# Mutating a minibinder against HypA

The starting design was a 71-residue minibinder that lay against hydrogenase maturation factor HypA, from a Chloroflexota bacterium. All structures and outcomes here came from computation, not measurement.

Target sequence: MHELGIAQEMLKVALEYATKNNASHITQFSVAMSAAADESEESLKFHFEHVTRGTIAEGARVDITRVPVPVKCLECGNDFEWTPELIACPKCASPRIRALPQDEFKLTSIEVE

Starting binder: QIPLELPPGARLVPEVGAVSVVRDPDAPPGRFRIEPDVRYRLNVNGSPEAYQDFMALRIRRLALRHRALRQ

Co-folded model of the target and the binder:
Amino acid sequence: MHELGIAQEMLKVALEYATKNNASHITQFSVAMSAAADESEESLKFHFEHVTRGTIAEGARVDITRVPVPVKCLECGNDFEWTPELIACPKCASPRIRALPQDEFKLTSIEVE
Amino acid sequence: QIPLELPPGARLVPEVGAVSVVRDPDAPPGRFRIEPDVRYRLNVNGSPEAYQDFMALRIRRLALRHRALRQ
């Protein structure tokens, strides 16, 4: 249930800031998620639909952006952006890569009215 | 298809950034954007090395799974 928990936490934050700014409705969430995150976009959208029922965010659109993982090749030192189609460094073909720090999820913005 | 389980001691940790309210000049009147900038970072036993080791395995598993699914 980590997926349900993250949508609930993002909604809690969104409601707090929307209310502080006297918004009547939340019409959209913009979420960034790591290309390495286990959550599917479809599953995350489903969880948002569930947790927003009965709130001012009900019916809000959810835009999800997959963010490549910043990595460094341990063989040749090449820095590149990793996505799942890459099994090795594109410069030297080594599979030895190190992930740099990255957000697993980010609530980038909400649109309100 | 099958979600990879987080290792024992792994957890998502929220980090709060600077929150801003931004008016989009292209948006209709009365509509605006709030940028909470709340980030959730994966913490693995509080250790950068454990994070790097986990991510190396995770990335490899995902890449191999991706290639297998495209057959």

The binder's third and fourth strands ran along the target's C-terminal strand, with Phe32, Ile34, Val38 and Tyr40 forming backbone hydrogen bonds to it. The same residues reached a target helix bearing Ile6, Met10, Val13, Tyr17 and Asn21. The binder's helix covered a second patch, around target Trp82 and Ala99.

## Round 1: Leu6 to Val, Asp37 to Gln

Engineered into the starting design, the loop mutations Leu6 to Val and Asp37 to Gln preserved predicted binding. Binder position 6 only grazed target His2 with either side chain. Gln37 gave up the salt bridge to target Lys106, which suggested that this charge pair was dispensable. Neither mutation was kept.

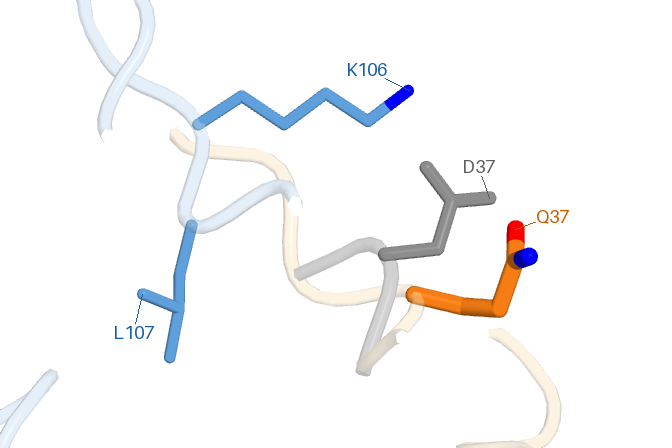
Binder Asp37 to Gln near target Lys106 and Leu107, with the old side chain gray, the new one orange and target residues blue. Dashes in these pictures mark polar contacts in a single prediction; the text goes by what most predictions agree on, which may be fewer bonds.

## Round 2: Leu42 to Arg

Here Leu42 to Arg, in the fourth strand, lowered predicted binding and was dropped. Leucine had hardly reached target Glu104, whereas arginine formed a salt bridge with it. Elsewhere, binder Leu12 gained contact with target Ile6, but the binder's helix lost a hydrogen bond to target Leu100 and contact with Ile87. Those losses may have outweighed the gains.

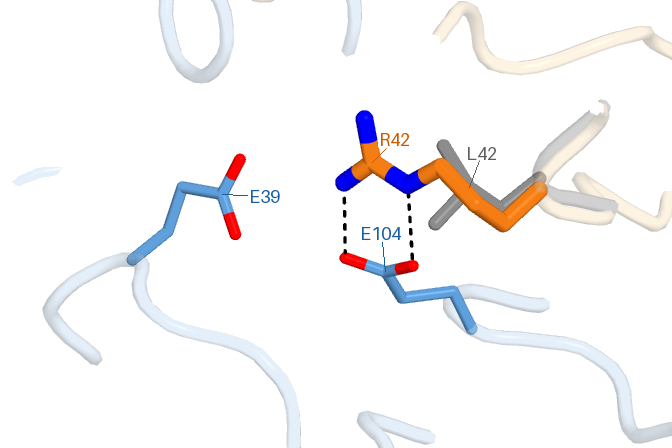
Binder Leu42 to Arg, with target Glu39 and Glu104.

## Round 3: Glu35 to Asp, Gln52 to His

The binder with Glu35 to Asp and Gln52 to His roughly matched the running best in predicted binding. Strand position 35 stayed at the margin of the interface. In the helix, His52 still lay against target Arg98 and added a hydrogen bond to the backbone of target Ala99. Among other shifts, binder Arg33 lost its salt bridge to target Glu111, so gains and losses may have cancelled. The pair was set aside.

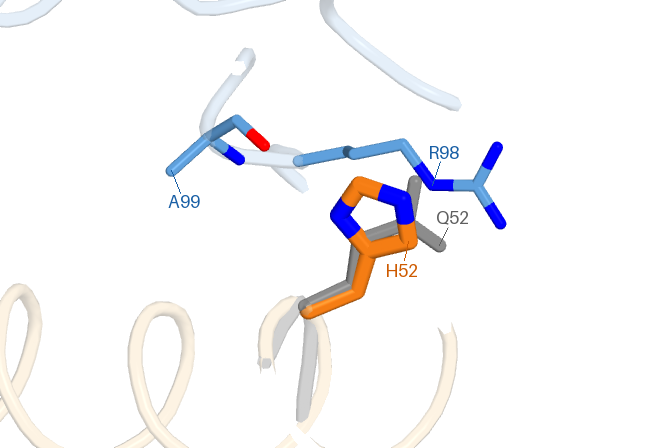
Binder Gln52 to His, with target Arg98 and Ala99.

## Round 4: Arg33 to Ser

Arg33 to Ser versus the running best was a predicted tie. From the third strand, arginine had touched target Ser109 and formed a salt bridge with Glu111, while the short serine scarcely reached the target. That bridge apparently added little, as is common when water competes for charged groups. Arg33 stayed.

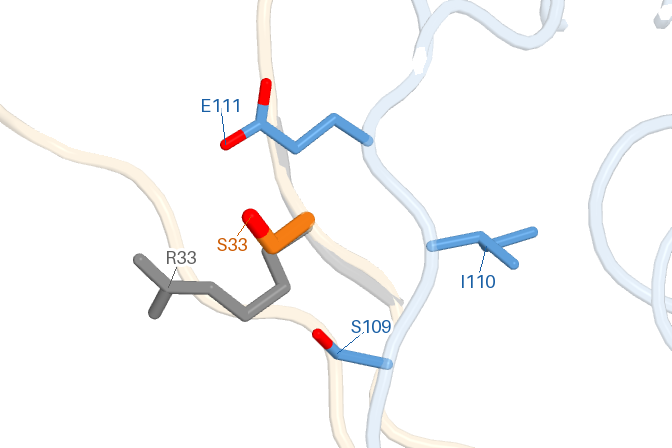
Binder Arg33 to Ser, with target Ser109, Ile110 and Glu111.

## Round 5: Leu42 to His, Met55 to Gln

In predicted binding, the variant with Leu42 to His and Met55 to Gln was severely impaired, and it was discarded. His42 rested against target Glu104, and helix residue Gln55 met target Ala99 as methionine had. Binder Tyr51 lost its hydrogen bond to target Leu100, but that had also happened harmlessly in round 1. A polar amide may have suited the nonpolar alanine poorly, though the contacts did not explain so large a drop or single out either mutation.

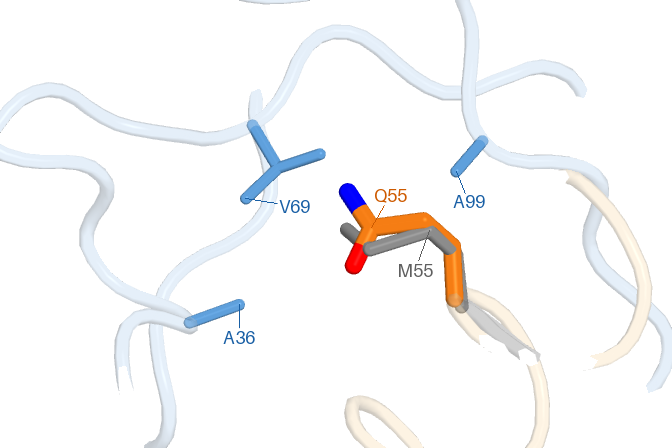
Binder Met55 to Gln, with target Ala36, Val69 and Ala99.

## Round 6: Tyr40 to Asp

Introduced into the running best, Tyr40 to Asp greatly loosened predicted binding and was rejected. This fourth-strand tyrosine had nestled against target Ile6, Met10 and Phe105. The variant could not be placed reliably on the target, so its contacts were unknown. A small, charged side chain was probably a poor replacement for a ring on this hydrophobic surface.

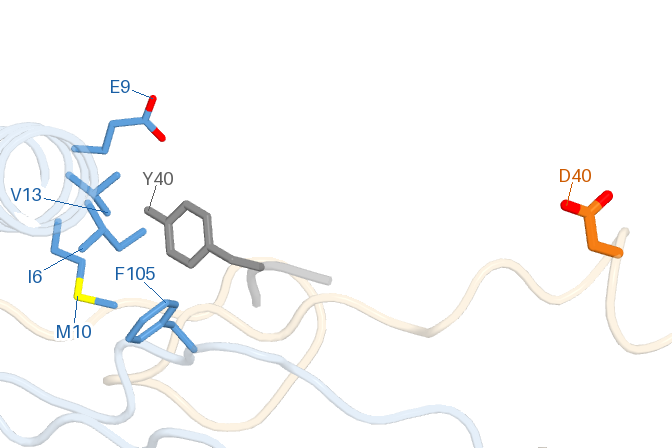
Binder Tyr40 to Asp, laid onto the earlier design's pose, with target Ile6, Met10 and Phe105.

## Round 7: Arg33 to Ala, His66 to Tyr

Here Arg33 to Ala with His66 to Tyr kept predicted binding steady. Alanine, like serine, gave up the salt bridge to target Glu111. Near the end of the binder's helix, Tyr66 lay against target Pro84 and Glu85 just as histidine had, so either ring seemed to serve. Neither mutation was retained.

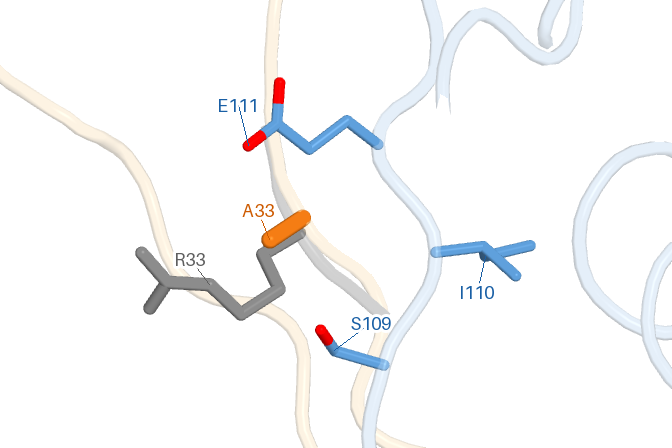
Binder Arg33 to Ala, with target Ser109, Ile110 and Glu111.

## Round 8: Pro36 to Leu, Ile59 to Leu

The binder with Pro36 to Leu and Ile59 to Leu was predicted to outbind the running best, and replaced it. In the loop between the third and fourth strands, proline had touched target Val13 and Leu107. Leu36 met target Tyr17, Leu107 and Ile110 and formed a backbone hydrogen bond with Thr108. Unlike proline, leucine has a backbone NH, which may have helped extend the strand pairing.

In the helix, Leu59 kept contact with target Trp82 and added Val69, while binder Arg67 drew away from target Ile87. Either mutation, or both, could have produced the gain.

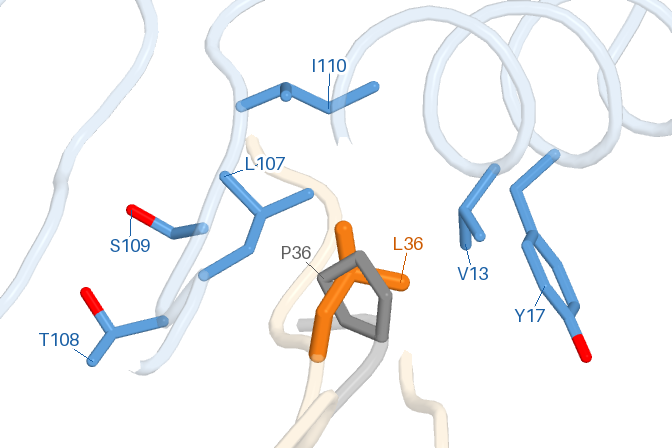
Binder Pro36 to Leu, with target Val13, Tyr17, Leu107, Thr108 and Ile110.

## Round 9: Leu36 to Glu, Arg67 to Lys

For Leu36 to Glu plus Arg67 to Lys versus the new running best, the predicted advantage went to the running best, which stood. Glu36 kept the backbone bond to target Thr108 and contact with Leu107, but lost Tyr17 and Ile110. At the helix end, Lys67 gave up only a glancing contact with target Ile87. A charge among hydrophobic residues was the likelier cause, although it was not tested alone.

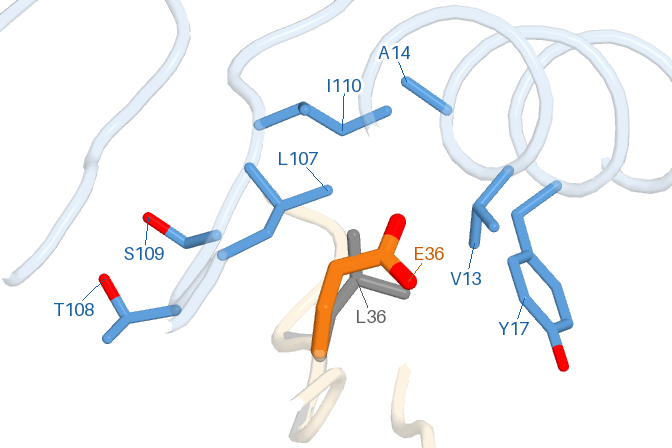
Binder Leu36 to Glu, with target Tyr17, Leu107, Thr108 and Ile110.

## Round 10: Arg41 to Tyr

In modelled binding, the Arg41 to Tyr variant was essentially unchanged, and it was not adopted. The fourth-strand arginine had formed a salt bridge with target Asp103, whereas tyrosine only brushed that residue and its neighbours. Binder Val38 gained contact with target Leu107, perhaps offsetting any loss.

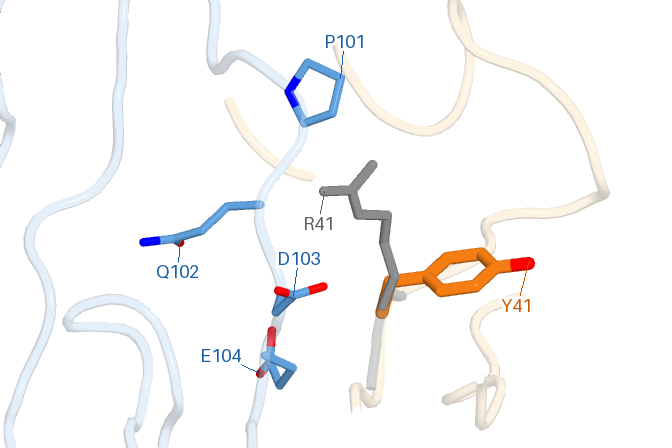
Binder Arg41 to Tyr, with target Gln102, Asp103 and Glu104.

## Round 11: Glu5 to Gln

Built into the running best, Glu5 to Gln preserved computed binding. The loop glutamate had skimmed target Asp38, and glutamine made no lasting contact. Charge seemed to matter little at this edge of the interface, and Glu5 stayed.

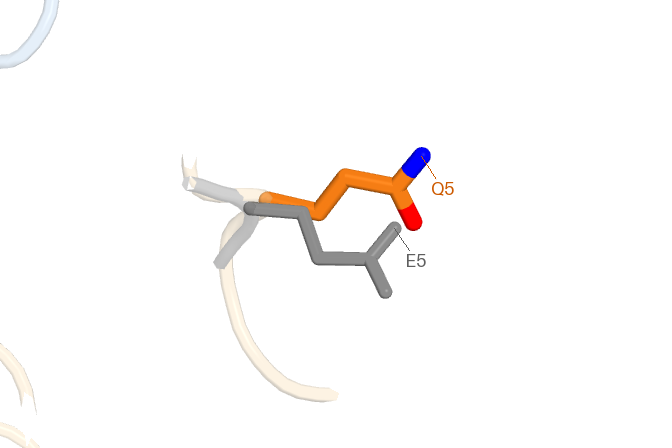
Binder Glu5 to Gln, with no target residue close enough to be drawn.

## Round 12: Tyr40 to Phe, Arg41 to Tyr

Here Tyr40 to Phe with Arg41 to Tyr held predicted binding level. Phe40 retained the tyrosine's contacts with target Ile6, Glu9, Met10 and Phe105, along with its backbone hydrogen bonds. Tyr41 again lacked the bridge to target Asp103. The hydroxyl at position 40 thus appeared unnecessary in this design. Neither mutation went forward.

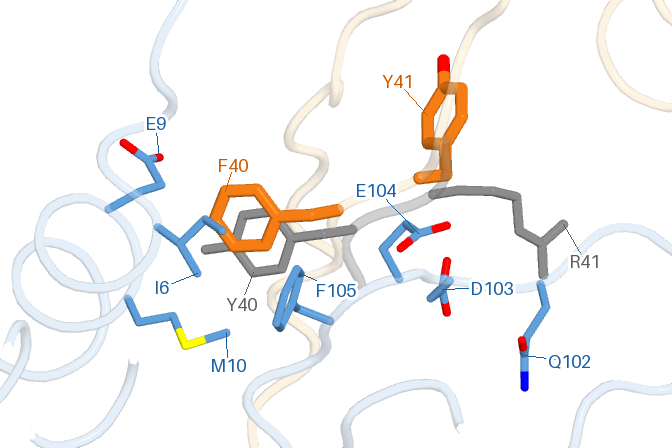
Binder Tyr40 to Phe and Arg41 to Tyr, with target Ile6, Met10, Asp103 and Phe105.

## Round 13: Ile34 to Val, Tyr51 to Gly

The binder with Ile34 to Val and Tyr51 to Gly underperformed the running best in predicted binding and was dropped. In the third strand, the shorter Val34 held on to target Ile110 but lost Tyr17, Asn21 and Val112. Gly51 lost the hydrogen bond to target Leu100, and glycine also tends to destabilize helices. Either reduction in size could have been responsible.

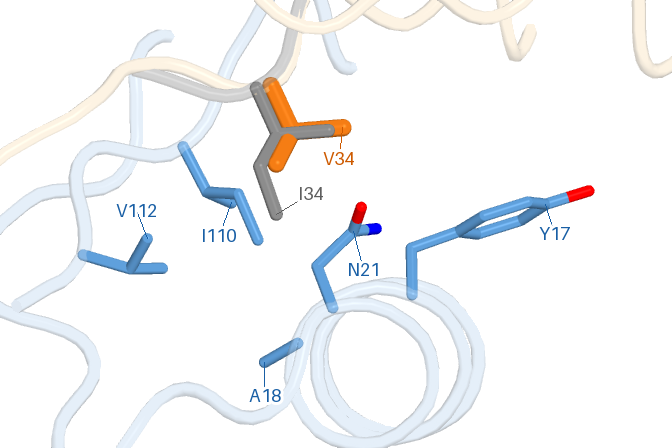
Binder Ile34 to Val, with target Tyr17, Asn21, Ile110 and Val112.

## Round 14: Tyr40 to Trp

Tyr40 to Trp versus the running best came out as a computed tie. The larger ring kept the tyrosine's contacts and also reached target Leu107. Taken with the phenylalanine and aspartate results, this suggested that the site wanted an aromatic ring but tolerated different sizes. Tyr40 stayed.

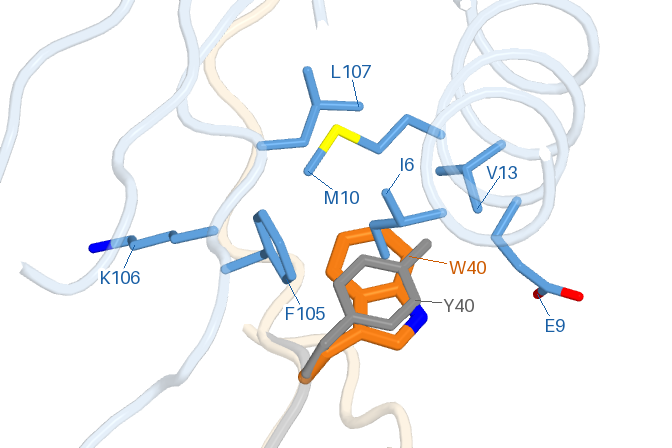
Binder Tyr40 to Trp, with target Ile6, Met10, Phe105 and Leu107.

## Round 15: Pro14 to Lys

In predicted binding, the Pro14 to Lys variant was improved, and it became the running best. Proline, in the first strand, had made no stable contact with the target. Lysine formed a salt bridge with Glu9 on the target helix, and binder Tyr40 gained a hydrogen bond to the same glutamate. This small polar network plausibly explained the gain, though removing a proline from a strand may also have helped.

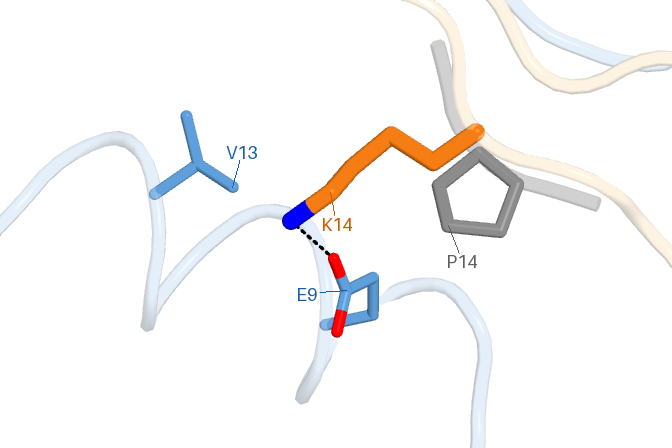
Binder Pro14 to Lys, with target Glu9 and Val13.

## Round 16: Leu4 to Phe, Leu59 to Met

Engineered into the running best, Leu4 to Phe and Leu59 to Met left expected binding about the same. Loop position 4 traded a faint contact with target Asp38 for faint ones with Met1 and Glu3. Met59 kept target Trp82 but lost Val69, hinting that the Val69 contact was not essential. Neither mutation was kept.

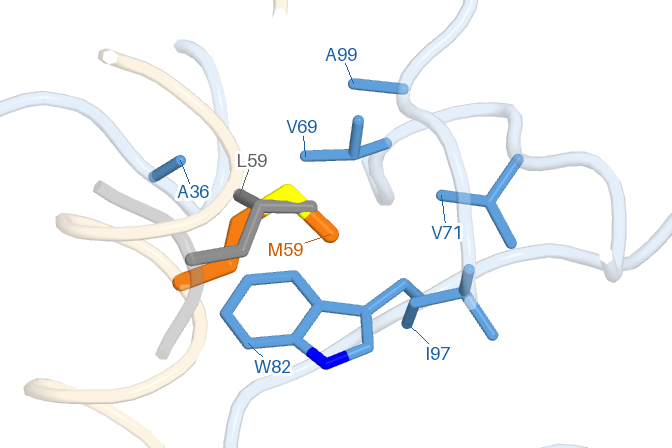
Binder Leu59 to Met, with target Val69, Val71 and Trp82.

## The resulting design

The best design overall carried Pro14 to Lys, Pro36 to Leu and Ile59 to Leu. Its predicted binding was far better than the starting design's, and its interface was modelled with confidence.

Final binder: QIPLELPPGARLVKEVGAVSVVRDPDAPPGRFRIELDVRYRLNVNGSPEAYQDFMALRLRRLALRHRALRQ

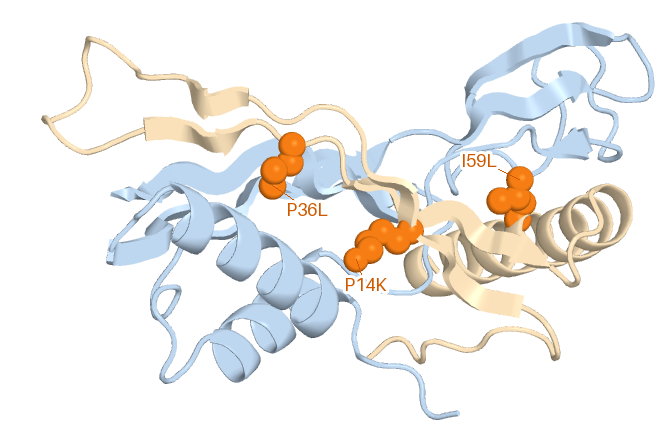
The final complex, with the target pale blue, the binder pale orange and the side chains that differ from the start as orange spheres.

## What HypA wants from a binder

The predictions favored backbone pairing along target residues 104 to 112, backed by hydrophobic side chains that also reached the target helix. That meant an aromatic ring at binder position 40 and, on the evidence of paired mutations, leucine at 36 and probably isoleucine at 34. They also favored lysine at 14, facing target Glu9. On the binder's helix, the best design kept Tyr51, with nonpolar residues at 55 and 59 against target Ala99 and Trp82.

Salt bridges from binder positions 33, 37 and 41 each appeared expendable. The predictions argued against aspartate at 40 and arginine at 42. Less certainly, because each came with another mutation, they disfavored glutamate at 36, histidine at 42, glutamine at 55 and smaller side chains at 34 and 51.